# Reading the interface between a minibinder and acylphosphatase

The binder covered a surface of bacterial acylphosphatase made mostly of loops, with adjoining strand and helix residues. The binder itself was a helical miniprotein of 90 residues.

Target sequence: MQHVHLLVKGRVQGVGFRFSAQQKAKEFNITGWVRNRNDGSVEIEAEGQDEDMTSFIEAIKQGPSPYAKITDVDIDEASTLEGYKAFDIK

Starting binder sequence: SEEERRERVKREKANTREVVREYRRKLARYLEENPDSEEHRRAVEKTLKHLDEYLEMAEKAKTSPEVFGALMFAKFAYKDFEDNVERLEQ

The predicted pose of the binder on its target:
């Protein structure tokens, strides 16, 4: 069970990224949330099993939306779980 | 029939044009309500650029799924705008 924080940079707002991320999270049983940041990046909090998290992160890196162009993904693991119950778009 | 399919696609394009037109009116209202906000201006300009791209995609589409995809991305672009400006107003 992992808790990770992702900061996704690139052309990632206004391209359906948050919706696509939510669909991938549902596919891989990931809970957490996704939101836009004022600097144009997209921020994700994700919790799930290790294998599911690996699949989710790879899906995010590949660009879950066909119009997204990802230039960088900063990933940090947290030491504790928040206990998210669903994957929300904020 | 083929004629029915062509007429359906034409109606779907007209609907997409009307949805984008309504979004453009709402975007103009945000600028009128926030005349000195560079943040609102930048958010509006980014959104208009995305709406133009998606409308062009819809106009070039030859099938209902293609038109629907363009419409959905226009809606995603506008939703992103709403969420971004909501944070500015809090």
């Amino acid at each position: 069970m992992q808790h990770v924080h992702l900061l996704v940079k690139g052309r990632v707002q206004g391209v359906g990224f948050r919706f696509s991320a939510q669909q991938k999270a549902k596919e891989f049983n990931i809970t957490g949330w996704v939101r836009n940041r004022n600097d144009g990046s997209v921020e994700i909090e994700a919790e799930g099993q290790d294998e599911d998290m690996t699949s989710f992160i790879e899906a995010i890196k590949q660009g879950p939306s066909p119009y997204a162009k990802i230039t960088d993904v900063d990933i940090d693991e947290a030491s504790t779980l928040e206990g998210y119950k669903a994957f929300d778009i904020k | 029939s083929e004629e029915e399919r062509r007429e359906r696609v034409k109606r779907e394009k007209a609907n997409t044009r009307e949805v984008v037109r309504e979004y453009r009116r709402k975007l103009a209202r945000y600028l009128e309500e926030n005349p000195d906000s560079e943040e609102h201006r930048r958010a509006v300009e980014k959104t208009l650029k995305h709406l133009d791209e998606y409308l062009e995609m819809a106009e070039k589409a030859k099938t209902s799924p293609e038109v629907f995809g363009a419409l959905m991305f226009a809606k995603f672009a506008y939703k992103d705008f709403e969420d971004n400006v909501e944070r500015l107003e809090q």

On the target, loops supplied Gln13, Gly14, Val15, Gly16, Asn38, Ser65, Pro66 and Tyr67, strands supplied Arg11 and Asn36, and a helix supplied Arg18 and Phe19. All structures and binding outcomes here were computed, not measured.

Each mutant was made from the baseline, the best design up to that point, and its replacements were discarded unless stated otherwise. Replaced residues always belonged to the binder.

## Mutant 1

Helix 3 received lysine in place of Phe76, threonine in place of Ala77 and tyrosine in place of Lys79. The starting binder had no reliable placement from which to read contacts. The mutant underperformed in silico. Its placement was also uncertain, leaving the result unexplained.

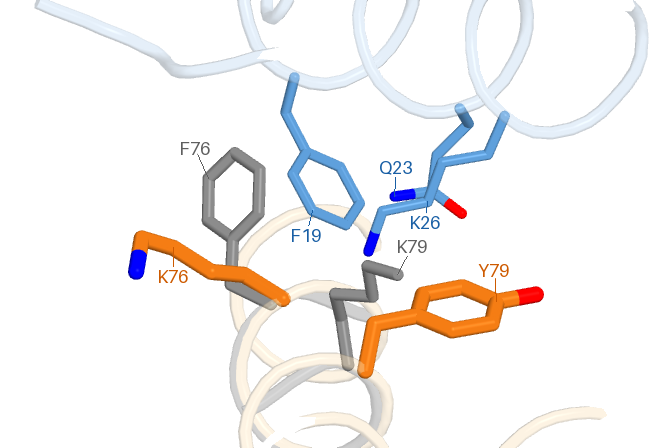
Lysine in place of Phe76 and tyrosine in place of Lys79 near target Phe19, Gln23 and Lys26, with the old binder overlaid on the new pose (old side chains gray, new orange, target blue). In every panel, a dashed line is a polar contact in that particular model; the description keeps to bonds found in a majority of the models.

## Mutant 2

Helix 2 took glutamate in place of both Ala43 and Lys49, whose contacts were likewise unknown. The modelled interaction got far stronger, and this became the baseline. The binder now had a defined position, yet neither glutamate steadily touched the target. An indirect effect of charge was possible.

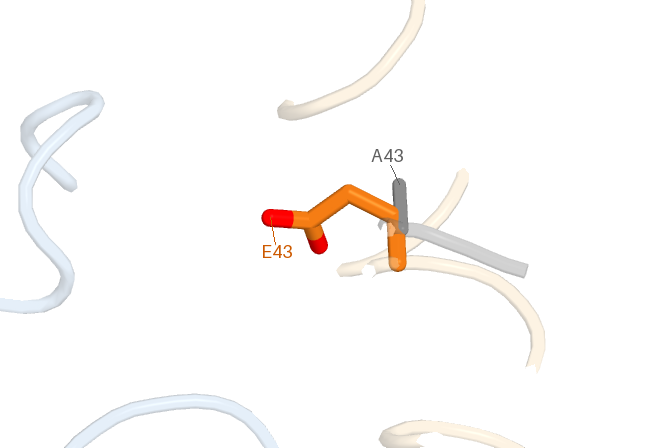
Glutamate in place of Ala43, with no target residue close enough to draw.

## Mutant 3

This mutant had isoleucine in place of Ala77, arginine in place of Asp80 and glutamate in place of Leu88, which lacked a steady partner. Ala77 and Asp80 had rested against target Gly14. Asp80 had also hydrogen-bonded to that glycine's backbone and target Asn36, and formed a salt bridge with target Arg18.

The set was predicted to be severely damaging. No reliable docking remained, plausibly because arginine repelled target Arg18 or isoleucine crowded the loop.

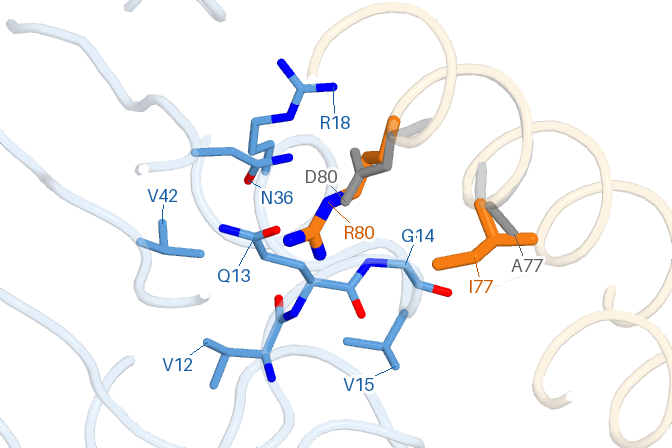
Arginine in place of Asp80 and isoleucine in place of Ala77, overlaid on the earlier pose near target Gly14, Arg18 and Asn36.

## Mutant 4

Leucine went in place of His50, tyrosine in place of Phe73 and glutamine in place of Arg87. His50 had touched target Gly14 and hydrogen-bonded to target Arg11 and the Gln13 backbone. Phe73 had covered target Val15, Pro66 and Tyr67, while Arg87 had hydrogen-bonded to target Asn36 and Asn38.

The combination was expected to enhance affinity and was carried forward. Leu50 kept only the glycine contact, Tyr73 covered the same patch, and Gln87 retained the bond to the target's Asn36 backbone. Fewer polar groups may have needed to shed water, but no single replacement could be credited.

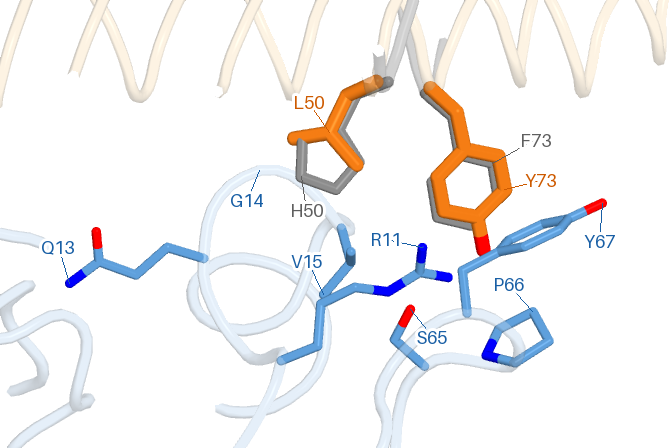
Tyrosine in place of Phe73 and leucine in place of His50, near target Gly14, Val15, Pro66 and Tyr67.

## Mutant 5

The replacements were asparagine in place of Ser1, alanine in place of Leu50 and aspartate in place of Phe76. Ser1 had no regular partner, Leu50 had met target Gly14, and Phe76 had lain against target Gly16 and Phe19. Predicted affinity fell sharply. The binder lost its defined position, probably for want of nonpolar packing.

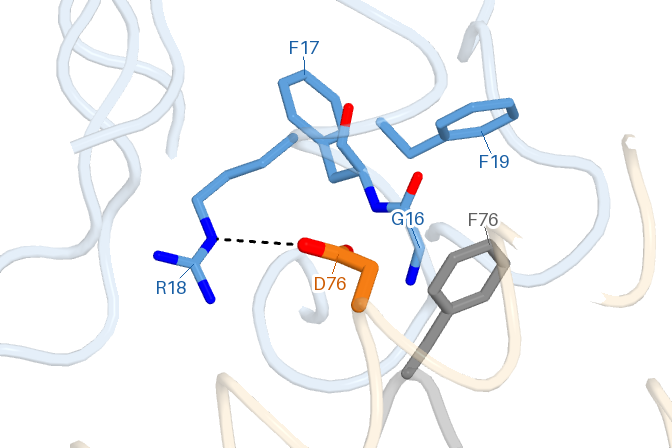
Aspartate in place of Phe76, beside target Gly16 and Phe19.

## Mutant 6

Asparagine stood in place of Lys46, valine in place of Asp80 and histidine in place of Gln87. Lys46 had hydrogen-bonded to target Gln13 and Gln87 to target Asn36, while Asp80 had linked target Gly14, Arg18 and Asn36. The mutant underperformed badly in silico. It could not be placed reliably, perhaps because valine could not sustain the carboxylate's polar network.

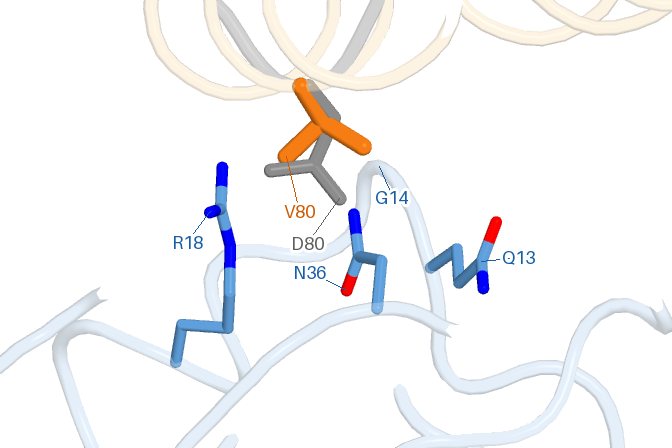
Valine in place of Asp80, overlaid on the earlier pose near target Gly14, Arg18 and Asn36.

## Mutant 7

This design had alanine in place of Leu50, arginine in place of Tyr73 and lysine in place of Gln87. Their target partners had been Gly14, the Val15–Pro66–Tyr67 patch and Asn36, respectively. The modelled interaction got far weaker. No dependable arrangement emerged; charge on a nonpolar patch and lost bulk at position 50 were both plausible causes.

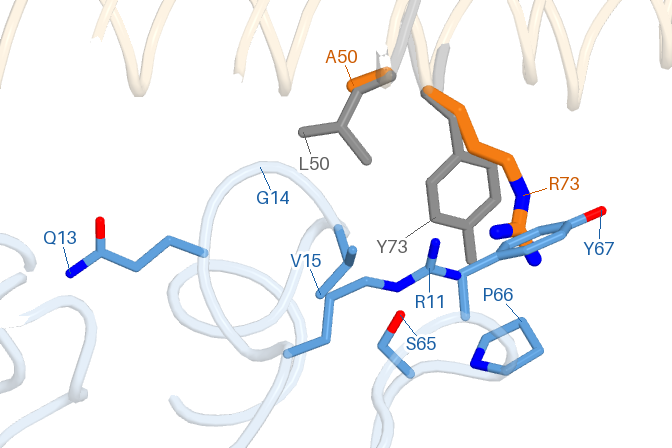
Arginine in place of Tyr73 and alanine in place of Leu50, overlaid on the earlier pose near target Gly14, Val15 and Tyr67.

## Mutant 8

Leucine went in place of Glu43, which had no lasting contact, and phenylalanine in place of Leu50, which had touched target Gly14. The pair was expected to reduce affinity. Leu43 found no partner, while Phe50 spread across target Arg11, Gln13, Gly14 and Val15. The ring may have suited this partly polar surface poorly, or losing the glutamate may have mattered.

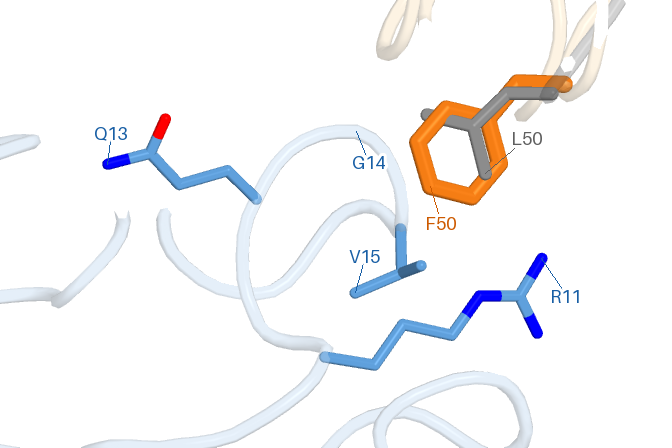
Phenylalanine in place of Leu50, near target Arg11, Gln13, Gly14 and Val15.

## Mutant 9

Helix 3 took isoleucine in place of Tyr73, which had covered target Val15, Pro66 and Tyr67, and glutamine in place of Asp83, which had paired with target Arg18. This was predicted to be highly damaging. Docking became uncertain, possibly because a broad ring and a salt bridge vanished together.

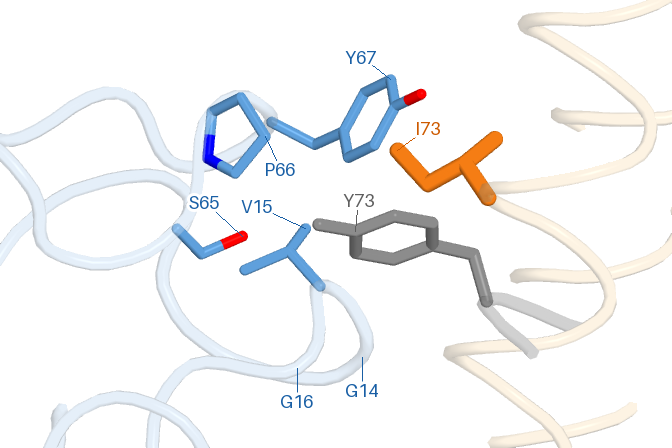
Isoleucine in place of Tyr73, near target Val15, Pro66 and Tyr67.

## Mutant 10

The binder received glutamine in place of Lys46, tryptophan in place of Met57 and leucine in place of Phe76. On the target, these had contacted Gln13, Tyr67, and Gly16 with Phe19, respectively. Computed binding weakened greatly. Gln46 lost the hydrogen bond, although Trp57 and Leu76 kept their partners and binder Tyr73 reached target Gly16. The missing bond or a poorer fit could have been responsible.

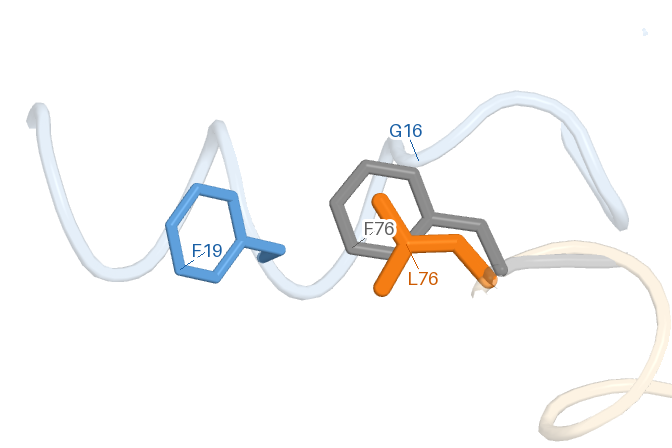
Leucine in place of Phe76, beside target Gly16 and Phe19.

## Mutant 11

Aspartate stood in place of Glu53, leucine in place of Tyr73 and glutamate in place of Leu88. Glu53 had formed a salt bridge with target Arg11, Tyr73 had covered the patch around target Pro66, and Leu88 had grazed target Asn38.

The mutant underperformed in silico. The bridge and the grazing contact disappeared, Leu73 missed target Pro66, and binder Tyr54 left target Tyr67. Shorter side chains at 53 and 73 apparently lacked reach here.

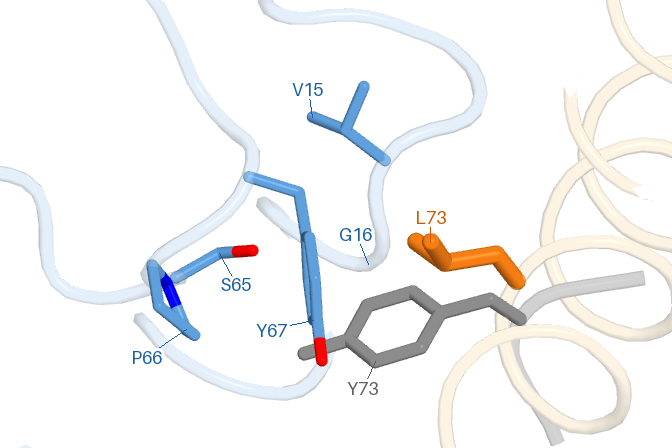
Leucine in place of Tyr73, near target Val15, Pro66 and Tyr67.

## Mutant 12

This mutant had histidine in place of Tyr54, valine in place of Met57 and arginine in place of Phe76. Tyr54 and Met57 had leaned on target Tyr67, with Tyr54 also bonding to the target's Gly14 backbone; Phe76 had covered target Gly16 and Phe19. A large loss of affinity was expected. The binder had no convincing placement, consistent with disrupted packing against the target's aromatic rings.

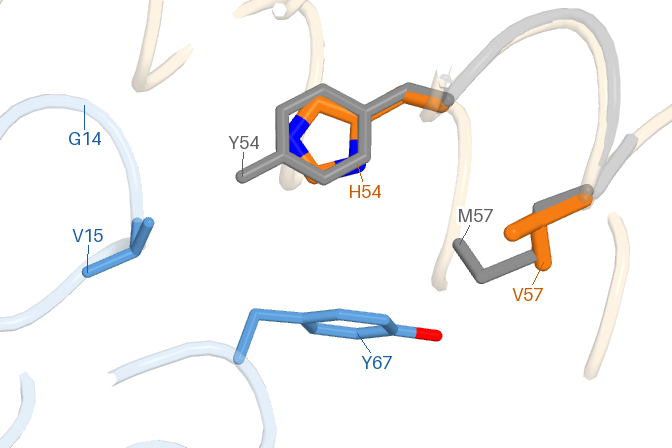
Valine in place of Met57 and histidine in place of Tyr54, overlaid on the earlier pose near target Gly14, Val15 and Tyr67.

## Mutant 13

Phenylalanine went in place of Leu50, aspartate in place of Glu53 and methionine in place of Leu88. Their target partners had been Gly14, Arg11 and, marginally, Asn38. The modelled interaction got weaker. Asp53 kept the salt bridge this time, Met88 made no steady contact, and Phe50 spread as before, adding to the suspicion that its ring fitted poorly.

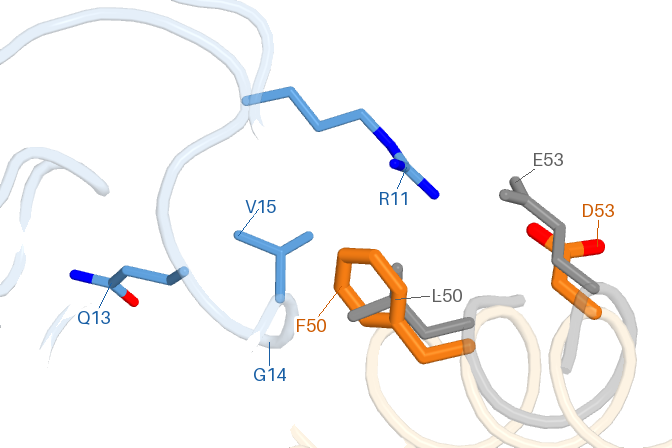
Phenylalanine in place of Leu50 and aspartate in place of Glu53, near target Arg11, Gln13 and Gly14.

## Mutant 14

The replacements were arginine in place of Lys46, tryptophan in place of Tyr54 and serine in place of Asn84. All had hydrogen-bonded to the target: Lys46 to Gln13, Tyr54 to Gly14, and Asn84 to Gln13 and Asn36. The set was predicted to be very damaging. Reliable docking was lost, suggesting that these bonds depended on side-chain length and shape.

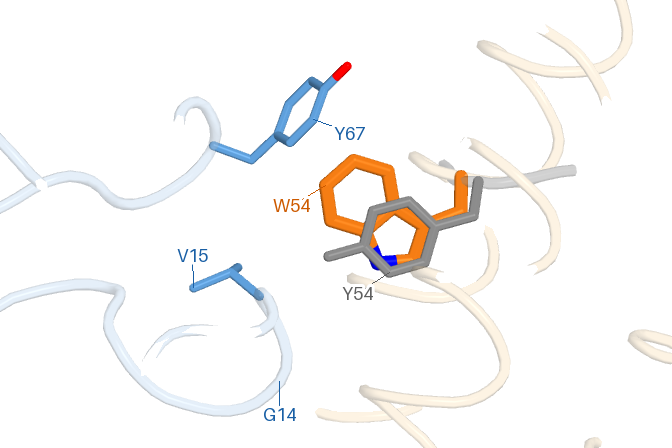
Tryptophan in place of Tyr54, near target Gly14, Val15 and Tyr67.

## Mutant 15

Helix 2 received threonine in place of Lys46 and phenylalanine in place of both Leu50 and Tyr54. Lys46 had engaged target Gln13, and the others target Gly14. In silico, the mutant fell far below the baseline. Phe50 spread again and Phe54 still touched target Tyr67, but the hydrogen bonds from positions 46 and 54 were gone, which probably contributed.

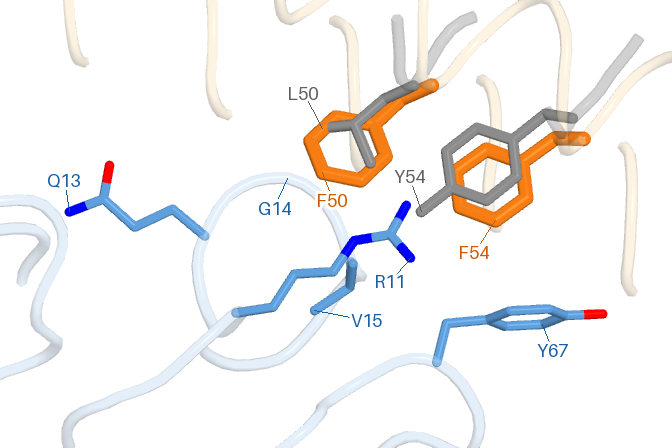
Phenylalanine in place of Leu50 and Tyr54, near target Arg11, Gly14 and Tyr67.

## Mutant 16

Glutamate stood in place of Lys10, tyrosine in place of His40 and isoleucine in place of Met57. Only Met57 had held a steady contact, with target Tyr67. The mutant outperformed in silico and became the baseline. Ile57 kept that contact, Glu10 and Tyr40 made none, and binder Leu50 now also touched target Arg11. Subtle repacking may have helped, though its source was not isolated.

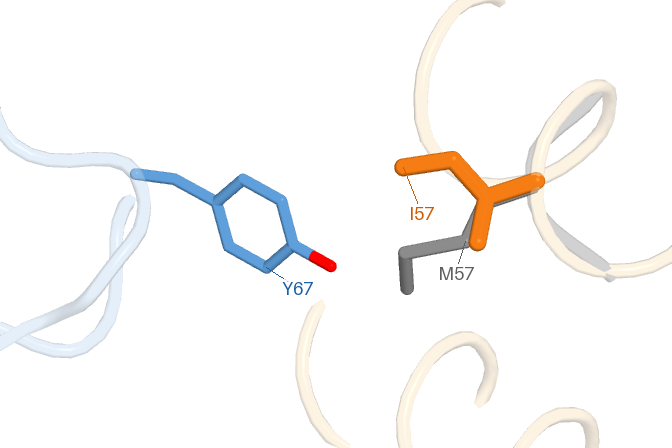
Isoleucine in place of Met57, beside target Tyr67.

## Mutant 17

Asparagine went in place of both Phe76, which had covered target Gly16 and Phe19, and Ala77, which had met target Gly14. The pair was expected to reduce affinity greatly. Asn77 kept its contact, but Asn76 merely brushed target Gly16, so lost aromatic packing was a likely cause.

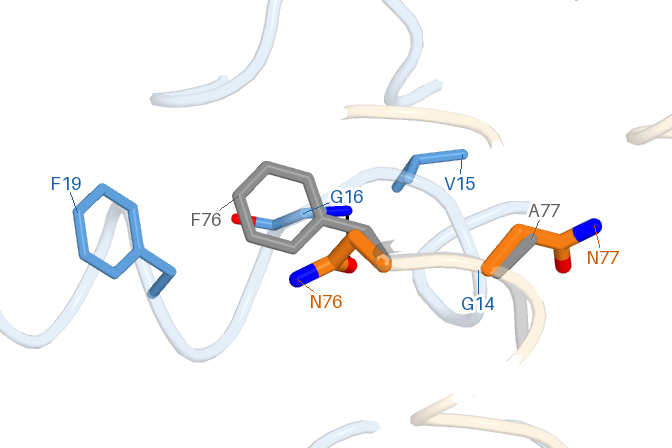
Asparagine in place of Phe76 and Ala77, near target Gly14, Gly16 and Phe19.

## Mutant 18

This design had glutamate in place of Tyr30 and isoleucine in place of Met72, neither of which had steadily touched the target. The pair was predicted to be tolerated, with essentially no change, and the baseline stayed. The new residues also lacked partners, which probably explained this.

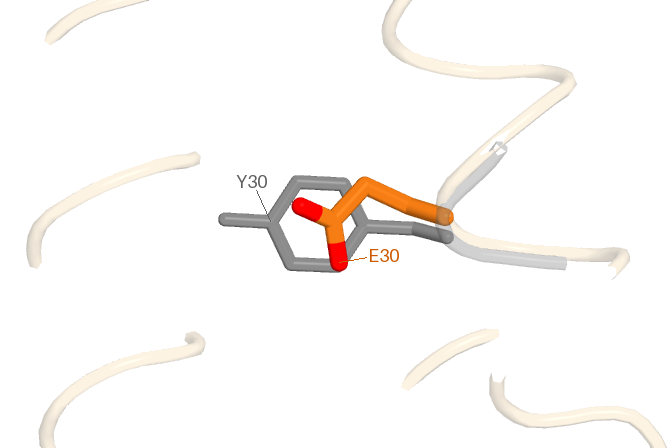
Glutamate in place of Tyr30, with no target residue close enough to draw.

## What this target wanted from a binder

Mutant 16, which also carried the replacements of mutants 2 and 4, was the best design. It far outperformed the start in silico and had a confidently predicted interface.

Final binder sequence: SEEERRERVEREKANTREVVREYRRKLARYLEENPDSEEYRREVEKTLELLDEYLEIAEKAKTSPEVFGALMYAKFAYKDFEDNVEQLEQ

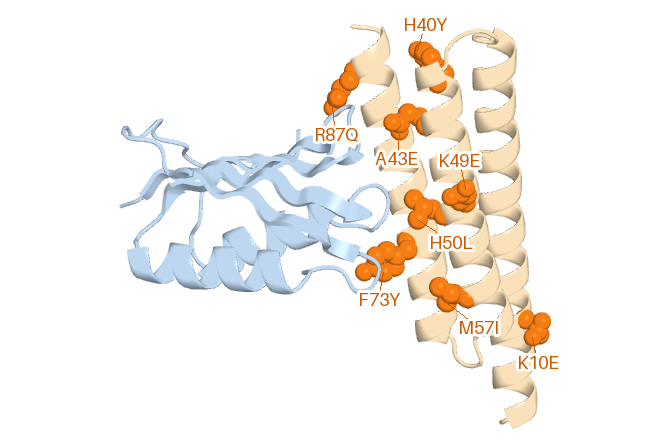
The final complex, with the target pale blue, the binder pale orange and side chains that differ from the start as orange spheres.

For packing, the predictions favored aromatic rings at binder positions 73 and 76, with tyrosine over target Val15, Pro66 and Tyr67 and phenylalanine over target Gly16 and Phe19. They also favored modest aliphatic side chains: binder Leu50 and Ala77 against target Gly14, and binder Ile57 against target Tyr67.

The favored polar contacts paired binder acids with target arginines, Glu53 with Arg11 and both Asp80 and Asp83 with Arg18. Binder Lys46, Tyr54, Asp80, Asn84 and Gln87 supplied hydrogen bonds across target Gln13, Gly14 and Asn36.

The predictions disfavored designs with nonaromatic residues at 73 or 76, phenylalanine or alanine at 50, no acid at 80 or 83, or replacements of Lys46 or Tyr54. Because every mutant combined replacements, each of these preferences remained an inference.